The target is a DUF4325 domain-containing protein from Methanosphaera sp. rholeuAM74, possibly just one domain of it.

Target sequence: MTIELKIVNYLDEYLISDKMAIALFNQIKNISDEKIIFDFTDVKHITPDFATQYVFIRENMAKNIEEINLTEEQKAIFMIAKIEL

Starting antibody Fv, numbered sequentially along each chain: VH: QVQLVQSGAEVKKPGASVKVSCKASGYTYSNKRFNWVRQAPGQGLEWMGWIDSHYGLTNYAQKVQGRVTMTADTSTSTAYMDLRSLRSDDTAVYYCARLLFYEDGNVLYFRIVWGQGTTVTVSS VL: DIVMTQTPLSLSVTPGQPASISCKSSQSLVDDKDYIPLYWYLQKPGQPPQLLIYEASIRVSGVPDRFSGSGSGTDFTLKISRVEAEDVGIYYCMQPFQNRRTFGQGTKVEIK

The predicted pose of the binder on its target:
Amino acid sequence: MTIELKIVNYLDEYLISDKMAIALFNQIKNISDEKIIFDFTDVKHITPDFATQYVFIRENMAKNIEEINLTEEQKAIFMIAKIEL
Amino acid sequence: QVQLVQSGAEVKKPGASVKVSCKASGYTYSNKRFNWVRQAPGQGLEWMGWIDSHYGLTNYAQKVQGRVTMTADTSTSTAYMDLRSLRSDDTAVYYCARLLFYEDGNVLYFRIVWGQGTTVTVSS
Amino acid sequence: DIVMTQTPLSLSVTPGQPASISCKSSQSLVDDKDYIPLYWYLQKPGQPPQLLIYEASIRVSGVPDRFSGSGSGTDFTLKISRVEAEDVGIYYCMQPFQNRRTFGQGTKVEIK
Repeated sequence: MTIELKIVNYLDEYLISDKMAIALFNQIKNISDEKIIFDFTDVKHITPDFATQYVFIRENMAKNIEEINLTEEQKAIFMIAKIEL
Repeated sequence: QVQLVQSGAEVKKPGASVKVSCKASGYTYSNKRFNWVRQAPGQGLEWMGWIDSHYGLTNYAQKVQGRVTMTADTSTSTAYMDLRSLRSDDTAVYYCARLLFYEDGNVLYFRIVWGQGTTVTVSS
Repeated sequence: DIVMTQTPLSLSVTPGQPASISCKSSQSLVDDKDYIPLYWYLQKPGQPPQLLIYEASIRVSGVPDRFSGSGSGTDFTLKISRVEAEDVGIYYCMQPFQNRRTFGQGTKVEIK
């Protein structure tokens, strides 16, 4: 099953802190769907603290997470946040 | 300026353990994940694992799974790598490393900071 | 584990000439349509590694444009259009898949 969730309905237009990434994933941890789609429509800014924590949590989850409606700037932020050693 | 300072060189016998420390200093606050990479003499790089000090989560390379424990002390900004049941092929330089993320305007940048390395020699 | 195989293992290059390093993965490195998880590192003599290229083809800020990366799937290439003395060292490809991070064997580049 797949569920689509609009980020600004769960958080804010400004994704500033690692605590916000934690809060997002805590809100969805009991969802039974195997695939979750996060819709980034109306998100205005994403900071490094949010992006790195988001990627960290997502990479350590069993669920399939997909992001949609990212701006090109937001795609670049997440691309850099995925960098590993 | 962000710096990673590692503990000094160690000489160990087969079957012993070694604990290497990595202290982060020289900046206010950021991502607390520490990576460990080793390099045997004349050999390539080998990733060993990471620890996220904020959550205490770890991820170990398969080759060292069961022999390694990574810990962190957030109050001192120090990560530790404990490798047990040492063998001669564990002789290597052990590096810790961190990714730092920062922004300038709307552009995200990153930098990798490496520790100076810790030589561990395992010999009888 | 994903095996990363580099060729050649050693290059001896006349200054100003091009160099090309191949990296092949034992399985496809396609994560999703926006990400190719393949990195290139340079380790200069006596130094820790430094990242040159991420996402198979994107240069890290400050890396000269004579370095270029390309490829997808299982086949990746690092090119140096004109090798300089400061480019000597060992080049590694690396894939960062969770719990399975592996480096290639390294390619030593030296000036002849």

All structures and effects described here come from comparing computed models, and none has been measured.

## Variant 1

Scoring heavy-chain H to I at position 54 and I to L at 112, with light-chain D to N at 32 and Y to P at 39, suggests essentially unchanged predicted binding. In CDR-L1, proline gives up the tyrosine's backbone hydrogen bonds and packing along target K82 to E84. New bonds, from light-chain N32 to target E67 and light-chain D31 to target K82, may compensate. The starting sequence remains the working design.

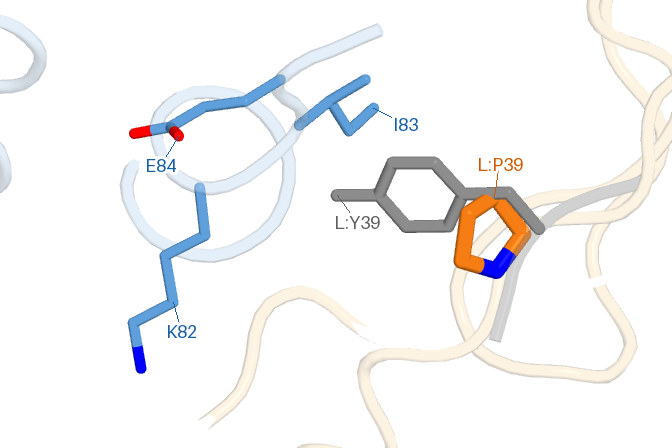
Light-chain Y to P at position 39 beside target K82, I83 and E84, with the old side chain gray, the new one orange and the target blue. Only one of the repeated predictions is pictured each time, with dashes for its possible hydrogen bonds; a bond that most other predictions lack is treated as absent in the text.

## Variant 2

For heavy-chain A to K at position 97 and L to G at 108, the predicted effect is impaired binding. In CDR-H3, A97 lies against the target's terminal L85, while L108 covers target P48, I77 and I80. A buried charge or lost hydrophobic cover could be responsible, but the variant has no reliable pose to show which. Neither replacement is kept.

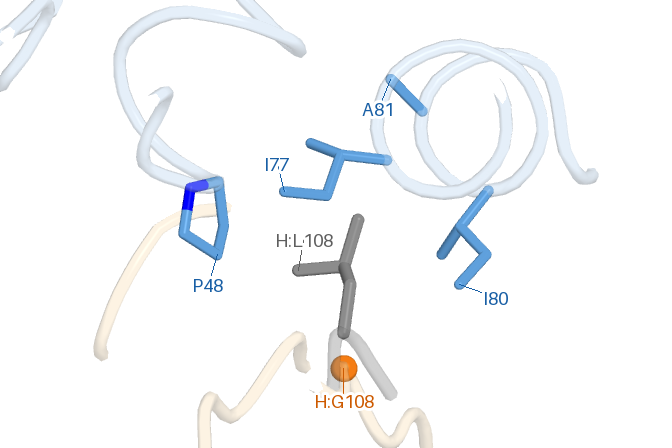
Heavy-chain L to G at position 108 near target P48, I77 and I80.

## Variant 3

With heavy-chain N to Q at position 31 and light-chain Y to M at 39, Y to N at 54 and M to H at 94, the predicted grip is about as tight as before. The original light-chain residues touch target M79 and K82 to L85. The variant cannot be placed with confidence, so this is weak evidence that they are dispensable. The working design stands.

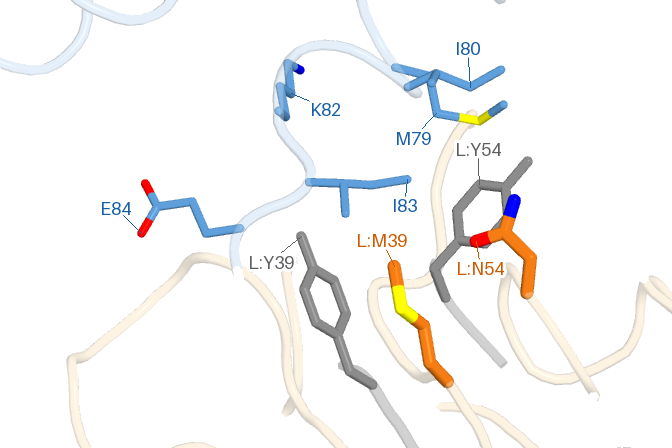
Light-chain Y to M at position 39 and Y to N at 54 near target M79 and K82 to E84.

## Variant 4

The binder is modified through heavy-chain K to R at position 32 and L to K at 99, plus light-chain K to R at 33 and Y to D at 35, and its predicted affinity rises. Heavy-chain K99 retains the packing on target I83 and adds hydrogen bonds to the backbone of I80, A81 and I83, plausibly because an amine suits the exposed carbonyls at a helix end.

Where the lysines had no stable contact, heavy-chain R32 bonds to target Q53, and light-chain R33 reaches target E67 and the I65 backbone, despite the like charge of nearby target R58. Light-chain D35 turns packing on target K82 into a salt bridge. All four enter the working design and share the credit.

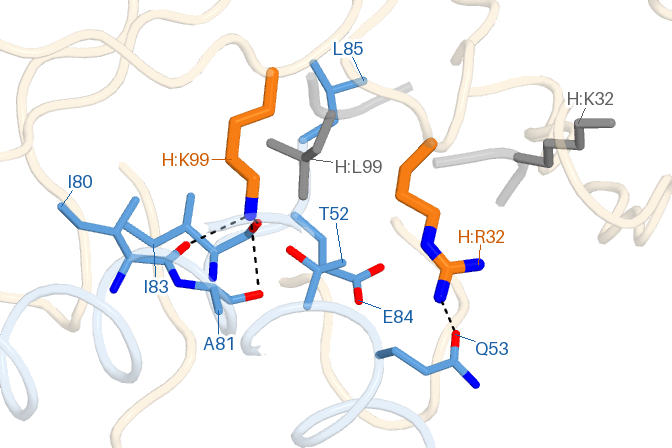
Heavy-chain L to K at position 99 and K to R at 32 with target Q53, I80, A81 and I83.

## Variant 5

Under heavy-chain F to Y at position 101 and L to W at 108, interaction with the target is predicted to be strongly favoured. Both CDR-H3 residues keep their hydrophobic contacts around target P48. Y101 adds packing on target I77 and a hydrogen bond to T52, while W108 bonds to the target's I46 backbone. Large rings seem to suit this nonpolar patch and its polar rim. Both are carried forward.

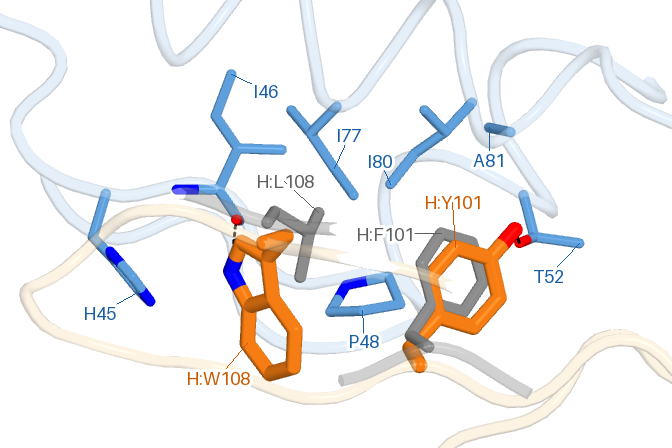
Heavy-chain F to Y at position 101 and L to W at 108 with target I46, P48, T52 and I77.

## Variant 6

With heavy-chain Y to S at position 29, R to K at 33 and Y to F at 101 applied, binding is expected to be reduced. In CDR-H1, serine is too small to cover target P48 and D49, although K33 preserves the salt bridge to target E84. The hydrogen bonds from heavy-chain 101 and 108 to target T52 and I46 also disappear, leaving several possible causes. The variant is set aside.

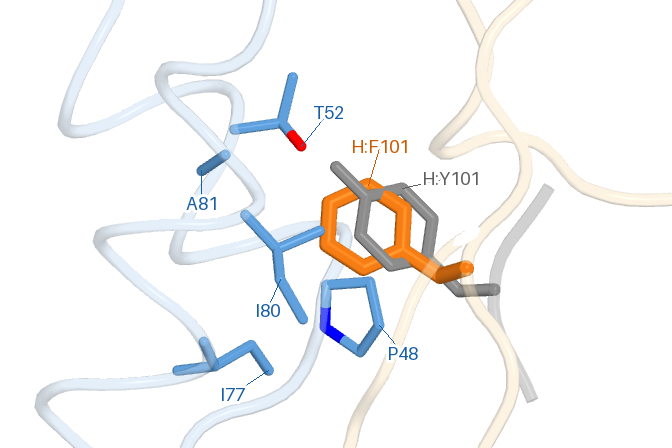
Heavy-chain Y to F at position 101 among target P48, T52, I77 and I80.

## Variant 7

Scoring heavy-chain R to K at position 33, N to T at 35 and Y to I at 55, with light-chain E to I at 55, suggests poorer modelled binding. Contacts with target E84, L85 and M79 survive, and heavy-chain 55 loses only a glancing touch on target I22 and Q53. These small differences do not explain the decline. Nothing is retained.

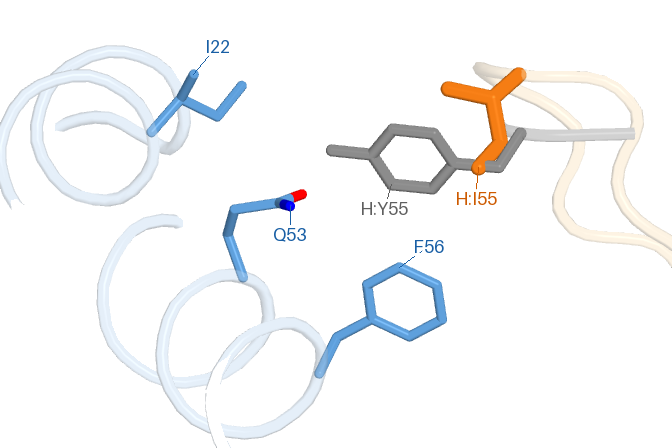
Heavy-chain Y to I at position 55 near target I22, Q53 and F56.

## Variant 8

For heavy-chain R to Y at position 32 and R to L at 33, with light-chain R to Y at 33, the computed effect is severe impairment. The replacements remove the positive charges that pair with target E84 on the heavy-chain side and E59 and E67 on the light-chain side. That loss may matter, but no dependable pose emerges to confirm it. The working design is unchanged.

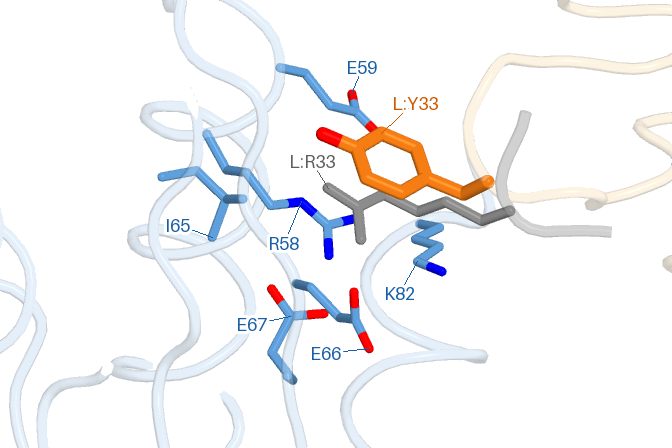
Light-chain R to Y at position 33 near target R58, E59, I65 and E67.

## Variant 9

With heavy-chain Y to S at position 29 and R to K at 33, the modelled grip is looser. The ring's contacts with target P48 and D49 vanish, and heavy-chain S30 takes up only D49. This pair therefore lowers predicted binding without the replacement at 101 in variant 6, though its members remain unseparated. Neither is adopted.

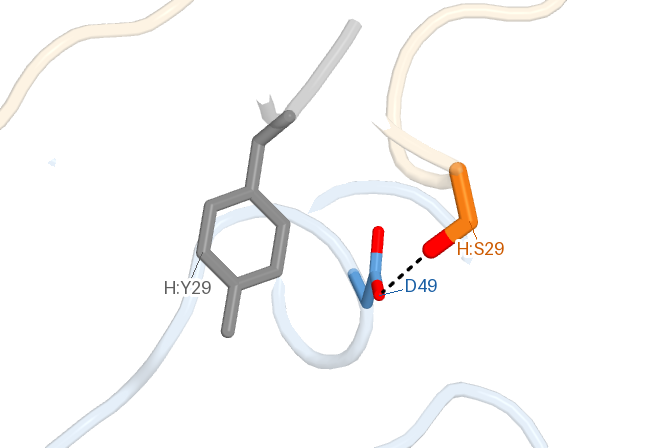
Heavy-chain Y to S at position 29 near target D49, with the old binder laid onto the new pose.

## Variant 10

The binder is modified through heavy-chain Y to F at position 29 and light-chain P to W at 96, and its computed affinity falls sharply. F29 holds target D49 but releases P48. In CDR-L3, W96 only brushes target E59 and K82, and light-chain R101 loses its bond to the target's L85 backbone. Bulk in place of proline may distort this loop. Both replacements are dropped.

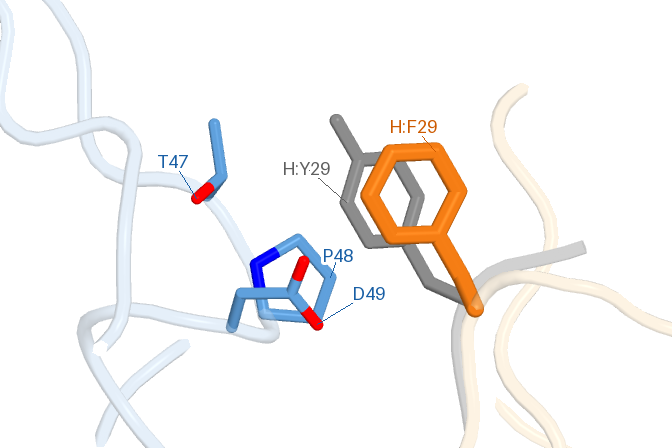
Heavy-chain Y to F at position 29 beside target T47, P48 and D49.

## Variant 11

Under heavy-chain R to P at position 32 and Y to F at 101, interaction is expected to be strongly disfavoured. Position 32 makes only marginal contact before and after, while F101 loses target T52 and I77 and gains A81. Backbone bonds from heavy-chain W108 to target I46 and light-chain R101 to target L85 also lapse, hinting at a wider shift. The working design stays.

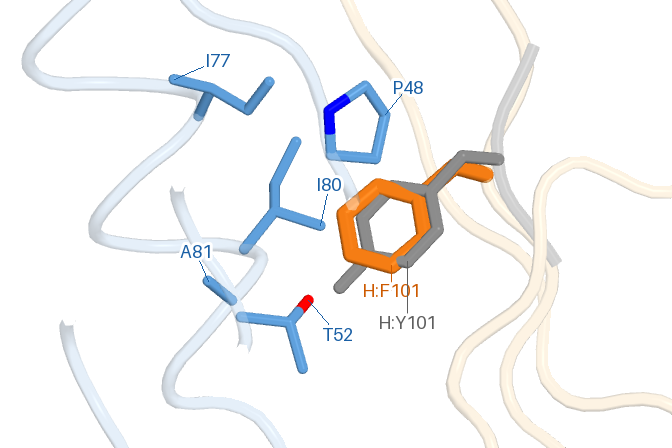
Heavy-chain Y to F at position 101 with target P48, T52, I77 and A81.

## Variant 12

With heavy-chain I to G at position 112 and light-chain R to K at 101 applied, binding is predicted to weaken. Lysine reproduces the arginine's bonds to target E84 and L85, whereas glycine all but abandons L85. A gap beside that leucine is the likelier cause, even though other binder residues move against it. The variant is discarded.

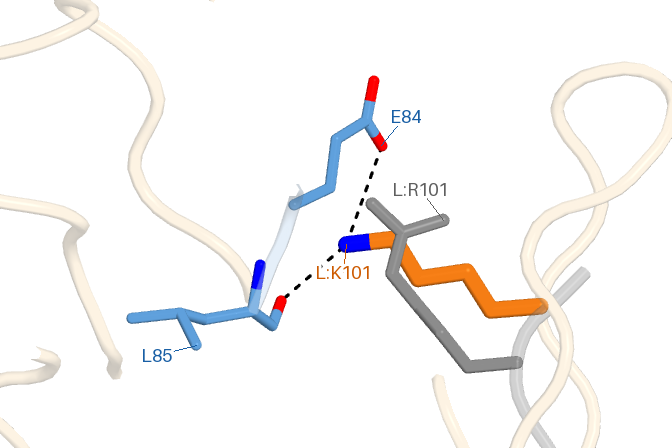
Light-chain R to K at position 101 with target E84 and L85.

## Variant 13

Scoring heavy-chain R to P at position 32, S to P at 53, N to G at 106 and Y to S at 109 suggests that computed binding is roughly unchanged. None of these positions has more than fleeting contact, before or after. Proline at 32 and the lost bond to target I46 both recur from variant 11, so neither is invariably costly. The working design is retained.

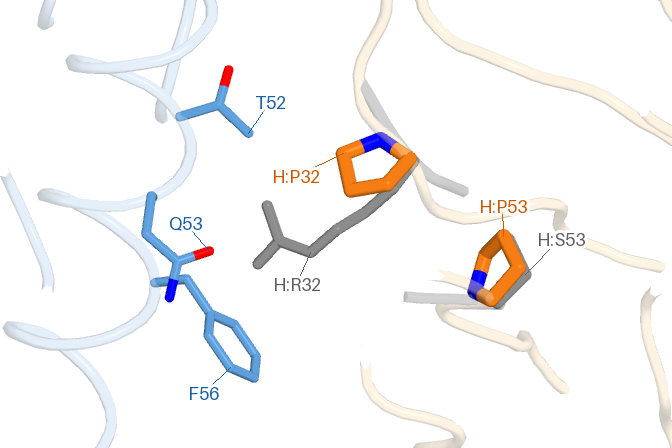
Heavy-chain R to P at position 32 and S to P at 53 near target T52, Q53 and F56.

## Variant 14

For heavy-chain N to G at position 31, R to Y at 33 and H to K at 54, the predicted effect is improved binding. In CDR-H2, K54 forms a salt bridge with target D18, which histidine only grazed. Y33 packs on target E84 in place of a salt bridge, and light-chain R101 also loses its bridge to E84. Heavy-chain R32 gains a backbone hydrogen bond to that residue, perhaps helped by the flexibility of G31. All three join the working design.

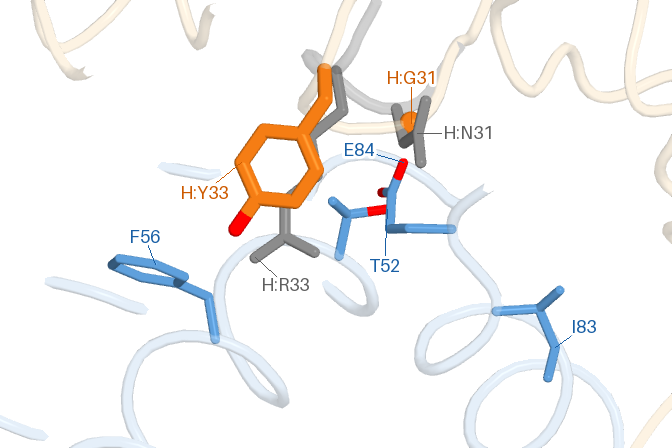
Heavy-chain R to Y at position 33 and N to G at 31 near target T52, F56 and E84.

## Variant 15

With heavy-chain Y to F at position 101, N to G at 106 and Y to S at 109, plus light-chain D to G at 34, the predicted grip is tighter. F101 trades target T52 and I77 for A81, so the tyrosine's hydrogen bond is dispensable here. The other positions make little or no contact, but light-chain D31 gains a salt bridge to target K82. Smaller side chains may let the loops settle, although the contacts cannot establish this. All four are carried forward.

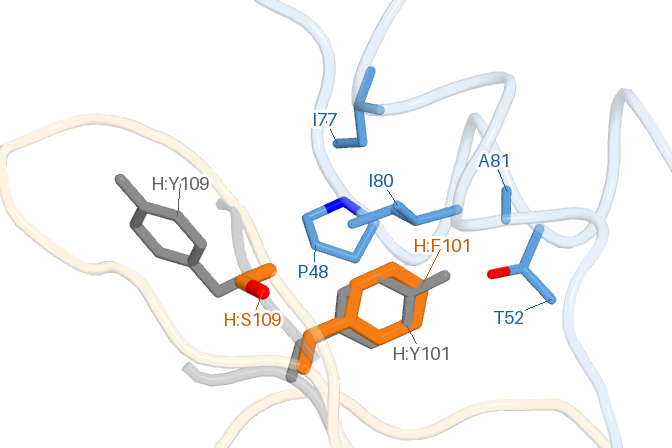
Heavy-chain Y to F at position 101 and Y to S at 109 near target P48, T52, I80 and A81.

## Variant 16

The binder is modified through heavy-chain R to Y at position 32 and light-chain Y to M at 54, and its expected affinity falls steeply. In the working design, R32 packs on target T52 and F56 and bonds to Q53 and E84, whereas tyrosine keeps only T52. Framework M54 preserves contact with target I83 and adds M79, so position 32 is the stronger suspect. Neither is kept.

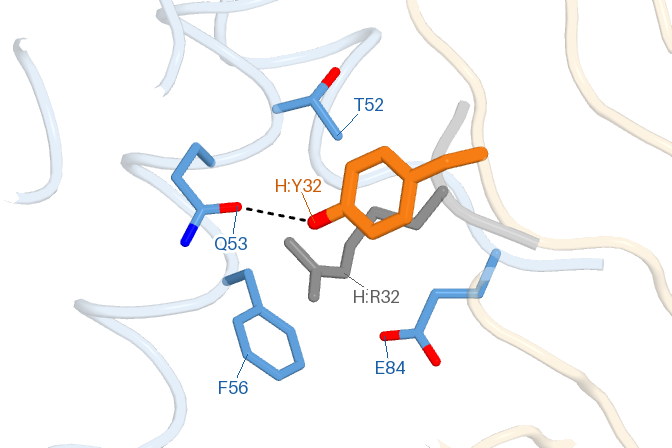
Heavy-chain R to Y at position 32 with target T52, Q53, F56 and E84.

## Variant 17

Under heavy-chain R to Y at position 32 and N to A at 35, with light-chain D to Q at 35, interaction is predicted to be heavily disfavoured. Y32 holds no lasting contact, and heavy-chain Y29 leaves target T47 and D49. A35 still meets target L85, while Q35 exchanges the salt bridge to target K82 for a neutral hydrogen bond and packing. The recurring decline with Y32 suggests that its rigid ring fits poorly here. The working design stands.

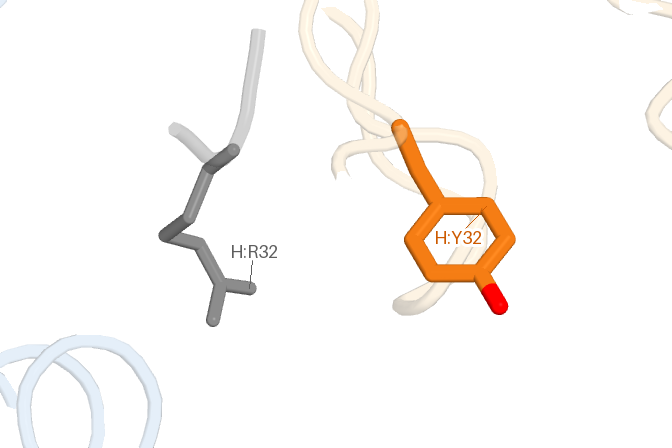
Heavy-chain R to Y at position 32, with the old binder laid onto the new pose and no target residue close enough to draw.

## Variant 18

With heavy-chain G to K at position 31 and I to Y at 112 applied, modelled binding is diminished. Y112 gains packing and backbone hydrogen bonds along target I83 to L85, where isoleucine only skimmed L85. However, K31 finds no partner, heavy-chain R32 loses target F56 and E84, and heavy-chain K99 stops packing on target I83. The new contacts may come at the expense of better ones, and the variant is not adopted.

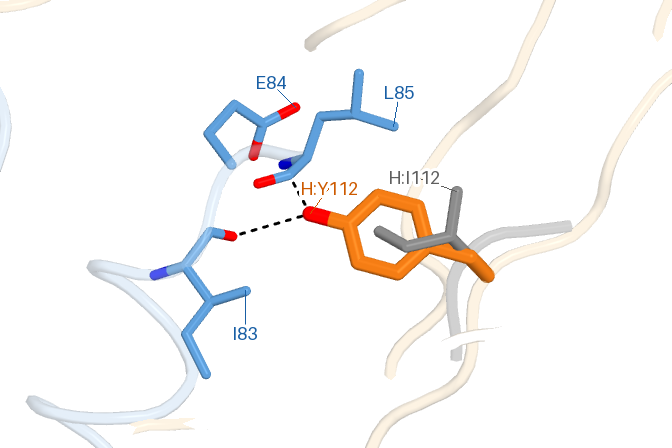
Heavy-chain I to Y at position 112 with target I83, E84 and L85.

## What the predictions favour

The best design is variant 15, which combines its own replacements with those retained from variants 4, 5 and 14. Its modelled interface is confident, and it is predicted to bind far better than the starting design.

Final sequence: VH: QVQLVQSGAEVKKPGASVKVSCKASGYTYSGRYFNWVRQAPGQGLEWMGWIDSKYGLTNYAQKVQGRVTMTADTSTSTAYMDLRSLRSDDTAVYYCARKLFYEDGGVWSFRIVWGQGTTVTVSS VL: DIVMTQTPLSLSVTPGQPASISCKSSQSLVDDRGDIPLYWYLQKPGQPPQLLIYEASIRVSGVPDRFSGSGSGTDFTLKISRVEAEDVGIYYCMQPFQNRRTFGQGTKVEIK

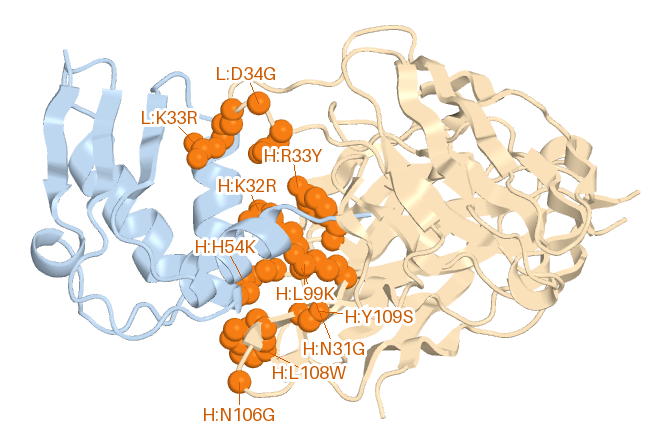
The whole final complex, with the target pale blue, the binder pale orange and side chains that differ from the start as orange spheres.

The predictions favour enclosing the target's I83 to L85 tail with heavy-chain Y33, N35 and F110 and light-chain Y39, Y41, M94 and R101, while lysine at heavy-chain 99 bonds to the backbone just before and within it. The nonpolar patch of target P48, I77, I80 and A81 suits aromatic rings at heavy-chain 101 and 108, with heavy-chain Y29 covering its edge. Arginine at heavy-chain 32 links target Q53 and F56 to E84. Around the rim, opposite charges are favoured: heavy-chain K54 for target D18, light-chain R33 for target E67, and light-chain D31 and D35 for target K82.

Since replacements were always combined, the cautions are inferences. The models argue against tyrosine at heavy-chain 32, lysine at heavy-chain 33, serine at heavy-chain 29, glycine at heavy-chain 108 or 112, and bulk at light-chain 96. They also discourage adding contacts at the tail if doing so displaces heavy-chain R32 or K99.